Client: The target is a helix-turn-helix type 11 domain-containing protein from Veillonellaceae, possibly just one domain of it, and the binder is a nanobody, numbered sequentially along its chain.

Target sequence: MIADLLKNLNAIGRENSVSRKTLTGLTGLSDRRLRETIESERRAGELICSHMDPGGGYYLPETSLELRAYVNEQRSRIQSQILALAPLERALNGGM

Starting nanobody: EVQLVESGGGLVQAGGSLRLSCVASGISDSLDFGAWYRQPPGNERDWVATIVPHGILYADSVKGRFTVSRDNAKNTLYLQMNSLEPEDTATYYCWDANNQIWGQGTLVTVSS

Modelled complex:
Amino acid sequence: MIADLLKNLNAIGRENSVSRKTLTGLTGLSDRRLRETIESERRAGELICSHMDPGGGYYLPETSLELRAYVNEQRSRIQSQILALAPLERALNGGM
Amino acid sequence: EVQLVESGGGLVQAGGSLRLSCVASGISDSLDFGAWYRQPPGNERDWVATIVPHGILYADSVKGRFTVSRDNAKNTLYLQMNSLEPEDTATYYCWDANNQIWGQGTLVTVSS
Repeated sequence: MIADLLKNLNAIGRENSVSRKTLTGLTGLSDRRLRETIESERRAGELICSHMDPGGGYYLPETSLELRAYVNEQRSRIQSQILALAPLERALNGGM
Repeated sequence: EVQLVESGGGLVQAGGSLRLSCVASGISDSLDFGAWYRQPPGNERDWVATIVPHGILYADSVKGRFTVSRDNAKNTLYLQMNSLEPEDTATYYCWDANNQIWGQGTLVTVSS
């Protein structure tokens, strides 16, 4: 659904991203249901990318290099969150 | 300034048909990316159907009974409603994605 809609809207490449408000307006989905639907489509293999620049947006990657850049950004955020938990995890183990 | 005006609502008996119109005016593009919503009395606004250049989407509750179409020369979006049921009673709104605006709505009442 969302990936096909992005193709229809010609949302190919980051510069052509489509806003959350446009997607909710065209599907009738709530913000929460939109995120859940996108997660489900990603798990099924759809290449839905997003960015948090002013306005926010969803897009399909134009090239494999663009897709790799998106994936690398997401992995870096995950790693930063893991590192931020390390002191808390040490305290939990040490409080044994 | 872009404005949407719905029309064609009214009272109809169950099993009947109505055709709603949504006319866009202003300096915007045509209704290339448009949607129909409805708000039953005392309830939230529900999505009904969407038209984009290469596709049409319908809510399951109206699929096979309602048809969306567009006349670009008239900047008009249509909703043909057939086999109407009492639960279709609502105020019907059109929505334009390009300008993210709503019309004022048109009331449809389906009696048993």

Where does the nanobody sit?

Consultant: On two helical stretches of the target, Asp4 to Leu9 and Lys21 to Thr27, and neighbouring loop residues such as Gly28. All three CDRs take part, along with framework residues Tyr37 and Trp47. The structures and binding effects here are computed predictions, not experimental measurements.

Client: With the starting design as the current lead, the first step is Trp95Tyr/Ala97Met. What happens?

Consultant: In CDR3, Trp95 lies against target Gly25 and Leu26, and Ala97 against Leu26. The modelled interaction gets much weaker, and no reliable pose emerges. Losing the broad indole ring could be responsible, as could crowding by methionine.

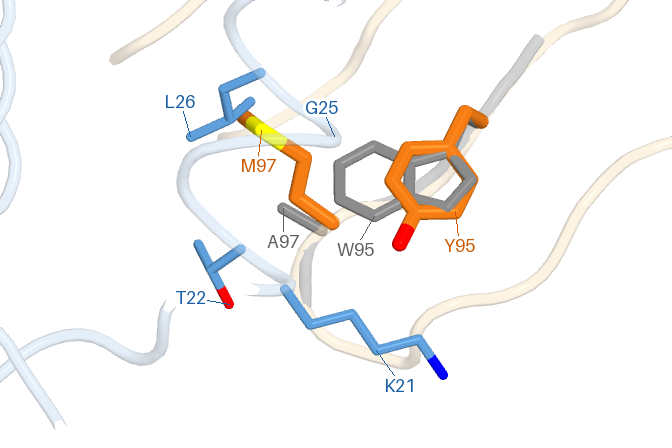
Trp95Tyr/Ala97Met overlaid on the lead's pose near target Gly25 and Leu26, with old side chains gray, new ones orange and target residues blue. The close-ups each come from a single predicted structure, whose polar contacts are dashed; some don't hold up in repeat predictions, and the text doesn't count them.

Client: What about Val52Ile/Gly55Glu in CDR2?

Consultant: Val52 rests on target Asn8, which Gly55 only grazes. Predicted binding stays about level, so the lead stands. Ile52 adds contact with target Leu5 and Leu26, and Glu55 hydrogen-bonds to Asn8. Why these bring no net gain is unclear.

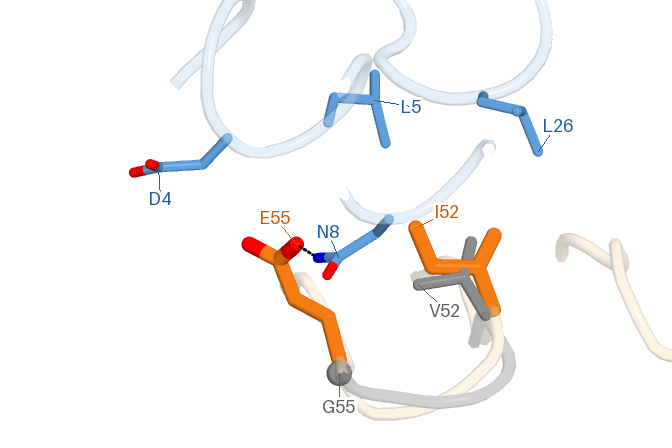
Val52Ile/Gly55Glu with target Asp4, Leu5, Asn8 and Leu26.

Client: And Ala97Asp by itself?

Consultant: The alanine's methyl group meets target Leu26. This replacement greatly weakens the modelled interaction and leaves the pose uncertain. A carboxylate probably pays heavily for giving up water beside a leucine, and it also needs more room.

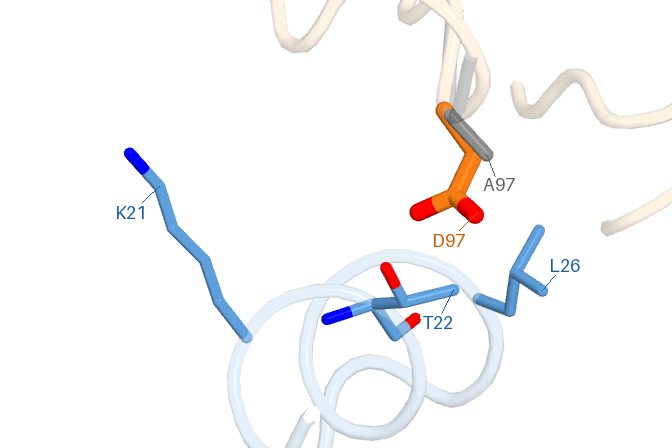
Ala97Asp overlaid on the lead's pose, near target Lys21, Thr22 and Leu26.

Client: How does Thr50Leu fare?

Consultant: Thr50 in CDR2 both nestles against target Leu26 and hydrogen-bonds to its backbone. With leucine, the computed interaction is far weaker, with no dependable pose. Leucine is larger and has no hydroxyl, so it likely spoils both the fit and the bond.

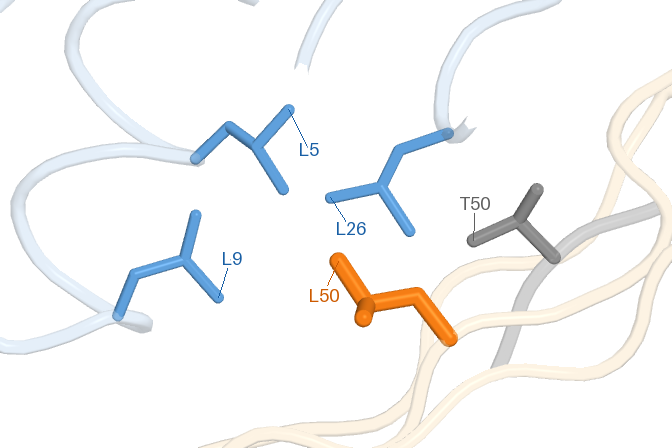
Thr50Leu with target Leu5, Leu9 and Leu26.

Client: Suppose the step is Phe33Pro/Thr50Tyr.

Consultant: Phe33 in CDR1 leans on target Leu9, while Thr50 holds Leu26. Modelled binding again weakens sharply, and the nanobody cannot be placed with confidence. Tyrosine has a hydroxyl, but on a ring that is probably too bulky for threonine's spot. Proline may also distort the backbone.

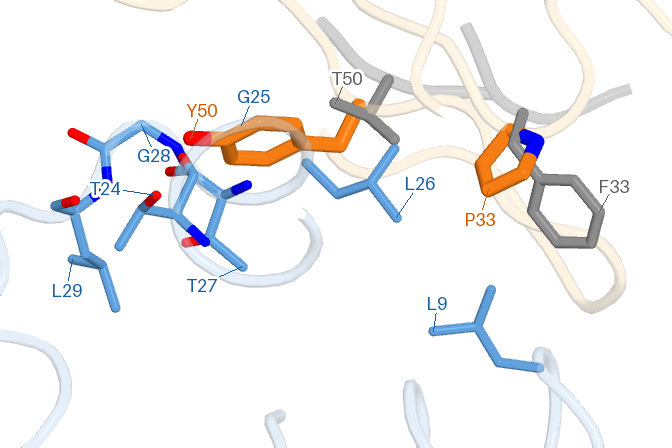
Phe33Pro/Thr50Tyr overlaid on the lead's pose, near target Leu9, Gly25, Leu26 and Thr27.

Client: What does Phe33Leu/Ala97Ile do?

Consultant: The original residues touch target Leu9 and Leu26, respectively. The result is a much weaker predicted interaction without a trustworthy pose. Both replacements are hydrophobic, which suggests a problem of shape. I suspect isoleucine's bulk at 97, though the pair cannot be separated.

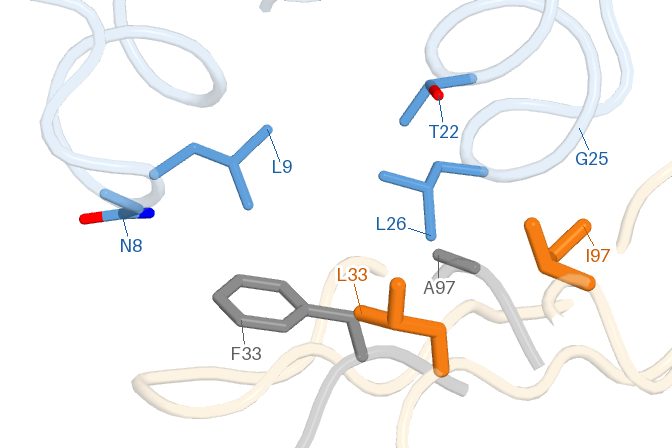
Phe33Leu/Ala97Ile with target Leu9, Gly25 and Leu26.

Client: And His54Gly?

Consultant: His54 in CDR2 lies against target Asn8 and hydrogen-bonds to it through its own backbone. The modelled interaction hardly changes, and the replacement is not kept. Glycine only brushes Asn8, so the histidine's contacts apparently contribute little overall.

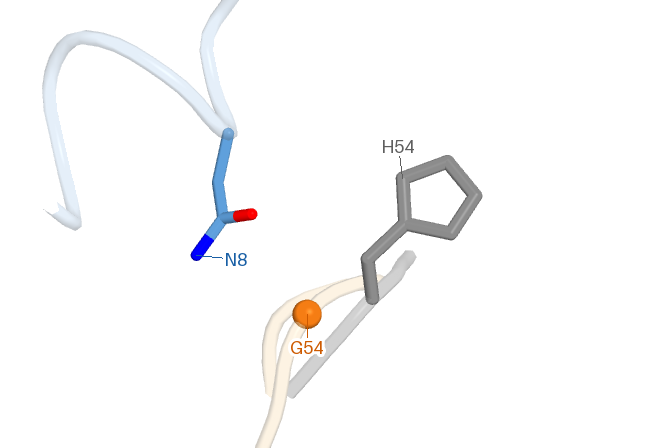
His54Gly beside target Asn8.

Client: What comes of Leu57Ala/Trp95His?

Consultant: Leu57 in CDR2 just reaches target Leu26, and Trp95 covers Gly25 and Leu26. Together the replacements make the modelled interaction far weaker, and no clear pose remains. Both remove nonpolar surface, so either may leave the target's leucine less well covered.

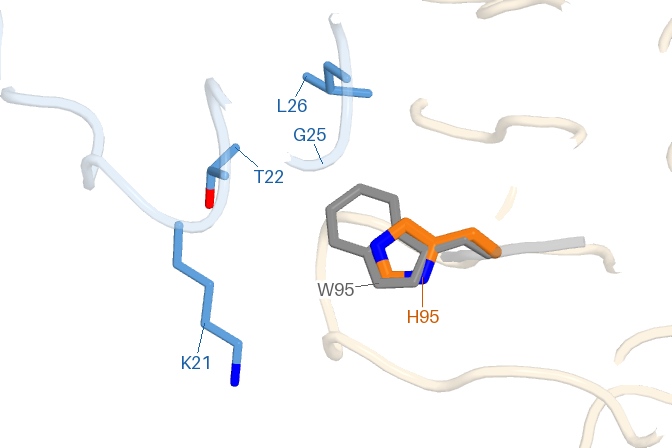
Trp95His overlaid on the lead's pose, near target Gly25 and Leu26.

Client: How about Leu57Ile alone?

Consultant: Leu57 has only that faint contact with target Leu26. The predicted interaction gets plainly weaker, and the pose becomes doubtful. So light a contact does not explain this; leucine's particular shape may help support its neighbours.

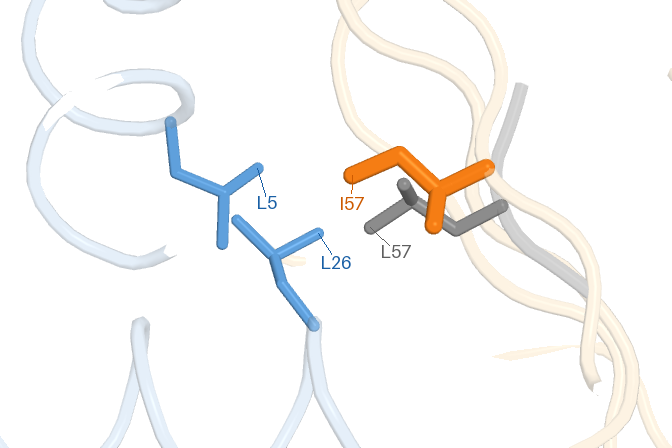
Leu57Ile with target Leu5 and Leu26.

Client: What is the prediction for Thr50Gln/Pro53Leu?

Consultant: Thr50 bonds to the backbone of target Leu26, and Pro53 skims Asn8. Computed binding is much weaker, with no convincing pose. Glutamine can donate a hydrogen bond but may be too long, consistent with the other large residues at 50. Losing proline could also loosen CDR2.

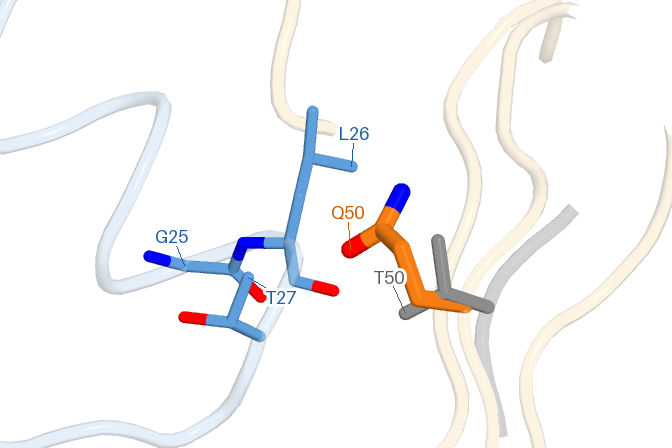
Thr50Gln overlaid on the lead's pose, near target Gly25, Leu26 and Thr27.

Client: And Phe33Tyr/Gly55Arg?

Consultant: Phe33 contacts target Leu9, and Gly55 sits at the fringe of Asn8. The modelled interaction is essentially unchanged, leaving the starting design as the lead. Tyr33 keeps the Leu9 contact, while Arg55 forms a salt bridge with target Asp4. That bridge may barely repay the cost of desolvating and ordering a long side chain.

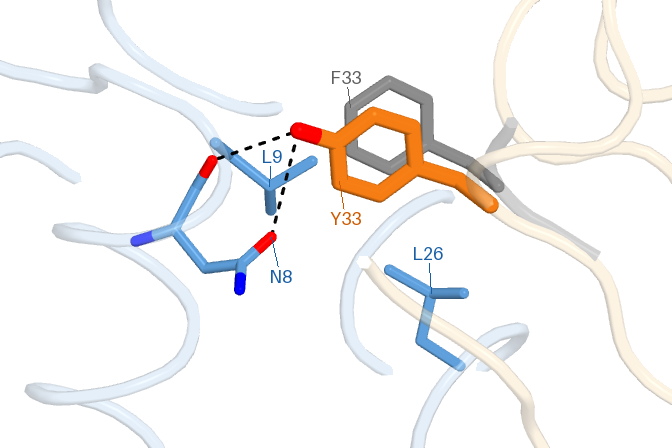
Phe33Tyr with target Asn8, Leu9 and Leu26.

Client: What happens with Asn98Arg/Gln100Asp in CDR3?

Consultant: Asn98 has no lasting target contact, and Gln100 hydrogen-bonds to target Thr22. The modelled interaction gets stronger, and this becomes the current lead. Asp100 forms a salt bridge with target Lys21, while Arg98 makes no consistent contact and the nanobody's Tyr37 loses its bond to the backbone of target Thr24. The charge pairing is the likeliest cause, although neither replacement is tested alone.

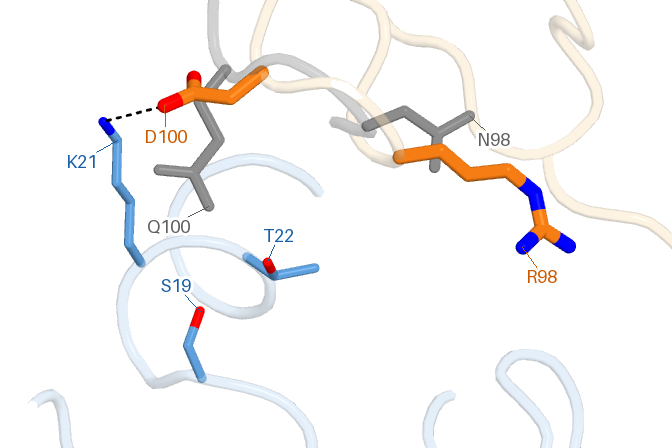
Asn98Arg/Gln100Asp with target Ser19, Lys21 and Thr22.

Client: From that lead, what about Ala97Val/Asp100Ser?

Consultant: Ala97 adjoins target Leu26, and Asp100 pairs with target Lys21. Predicted binding becomes far weaker and the pose unreliable, so neither is kept. Serine cannot make the salt bridge, and even valine may be too big at 97. Either could account for the loss.

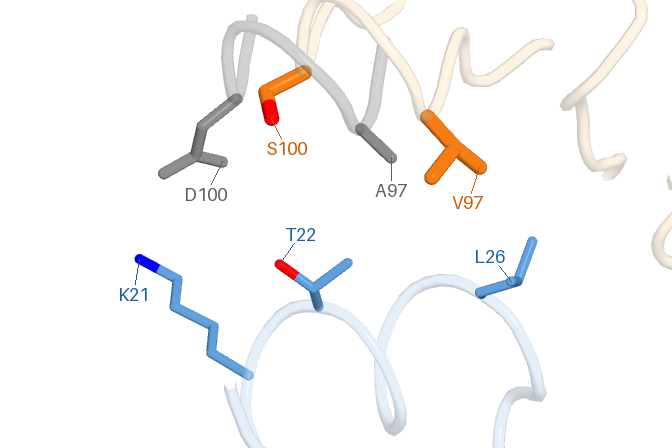
Ala97Val/Asp100Ser with target Lys21, Thr22 and Leu26.

Client: How does Gly55Leu do?

Consultant: Gly55 still makes only glancing contact with target Asn8. Leucine strengthens the modelled interaction and joins the current lead. It settles against target Leu5, probably burying nonpolar surface that glycine leaves open. That seems more useful than the polar contacts of glutamate or arginine here, though both of those come with a second replacement.

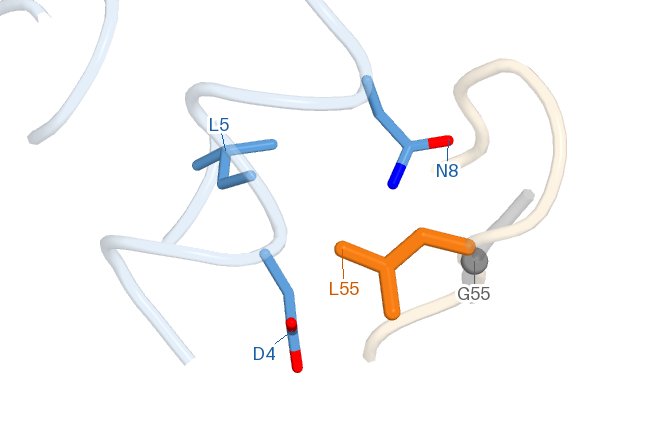
Gly55Leu with target Asp4, Leu5 and Asn8.

Client: And Phe33Ala/His54Thr?

Consultant: Phe33 presses on target Leu9, while His54 in this lead scarcely meets Asn8. The computed interaction grows stronger, and both replacements are carried forward. Thr54 hydrogen-bonds to target Asn8 through its backbone and its side chain, and Ala33 keeps only a light touch on Leu9. The nanobody's Pro53 now rests against Asn8, and its Arg98 bonds to the backbone of target Asn8 and Leu9. Removing the phenyl ring may let the loops close in while threonine supplies a well-placed hydroxyl, but the credit cannot be divided.

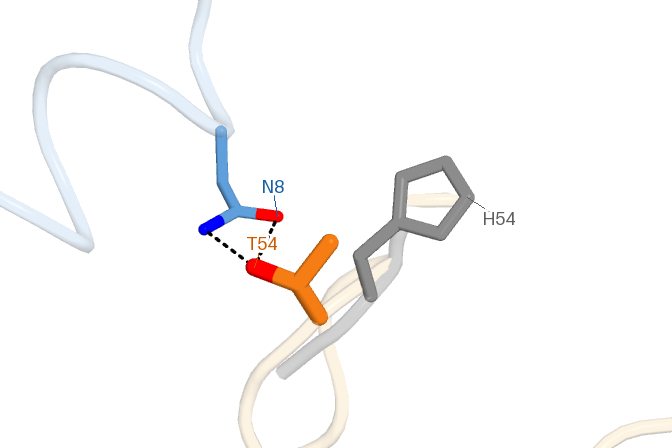
His54Thr beside target Asn8.

Client: What about Ser28Gly/Gly34Ala in CDR1?

Consultant: The nanobody's Ser28 has no persistent target contact, and Gly34 is just within reach of target Leu26. Modelled binding stays about the same, so the lead is retained. The new residues remain similarly peripheral, which probably explains the small effect. Arg98 loses its bond to the backbone of target Asn8 without evident cost.

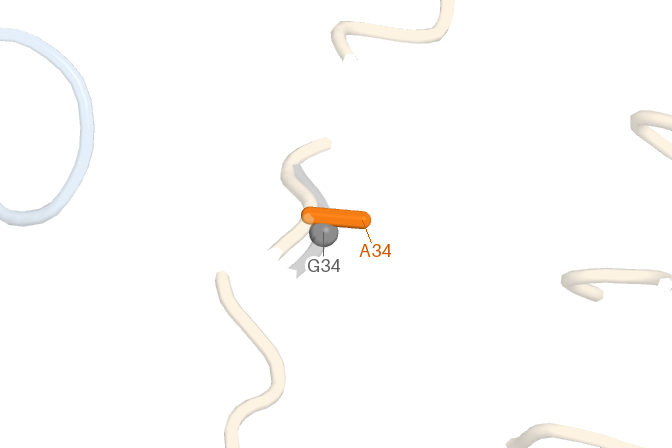
Gly34Ala, with no target residue near enough to be drawn.

Client: Which design is best overall?

Consultant: The one carrying Phe33Ala/His54Thr/Gly55Leu/Asn98Arg/Gln100Asp. Its modelled interaction is much stronger than the starting design's, and its interface is predicted with confidence.

Final nanobody: EVQLVESGGGLVQAGGSLRLSCVASGISDSLDAGAWYRQPPGNERDWVATIVPTLILYADSVKGRFTVSRDNAKNTLYLQMNSLEPEDTATYYCWDARNDIWGQGTLVTVSS

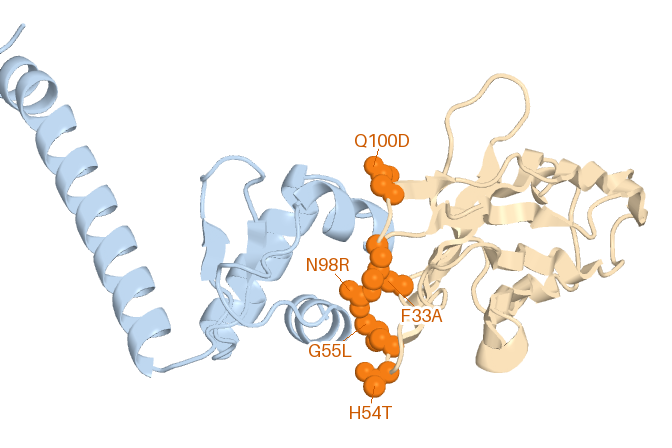
The whole final complex, with the target pale blue, the nanobody pale orange and side chains that differ from the start as orange spheres.

Client: So what does this target want from a binder?

Consultant: The predictions favor a close fit around target Gly25 and Leu26. That means a small hydroxyl-bearing threonine at binder position 50, a broad tryptophan at 95 and a compact alanine at 97, although Trp95 is only ever replaced alongside another residue. Framework Tyr37 and Trp47, never varied, cover target Gly25, Thr27 and Gly28. Leucine is preferred at 57, where it finally contacts target Met1 and Thr27.

Around that core, the predictions favor a hydrophobic leucine at 55, joining Val52 against target Leu5, and an acidic residue at 100 facing target Lys21. Target Asn8 and Leu9 suit hydrogen-bonding partners, here Thr54 and Arg98, in combination with a small residue at 33.

They argue against larger side chains at 50 or 97, a negative charge at 97, and probably smaller rings at 95. Charged residues at 55 make new contacts but show no predicted gain in the pairs tried, so an extra contact alone is not enough reason to keep a replacement.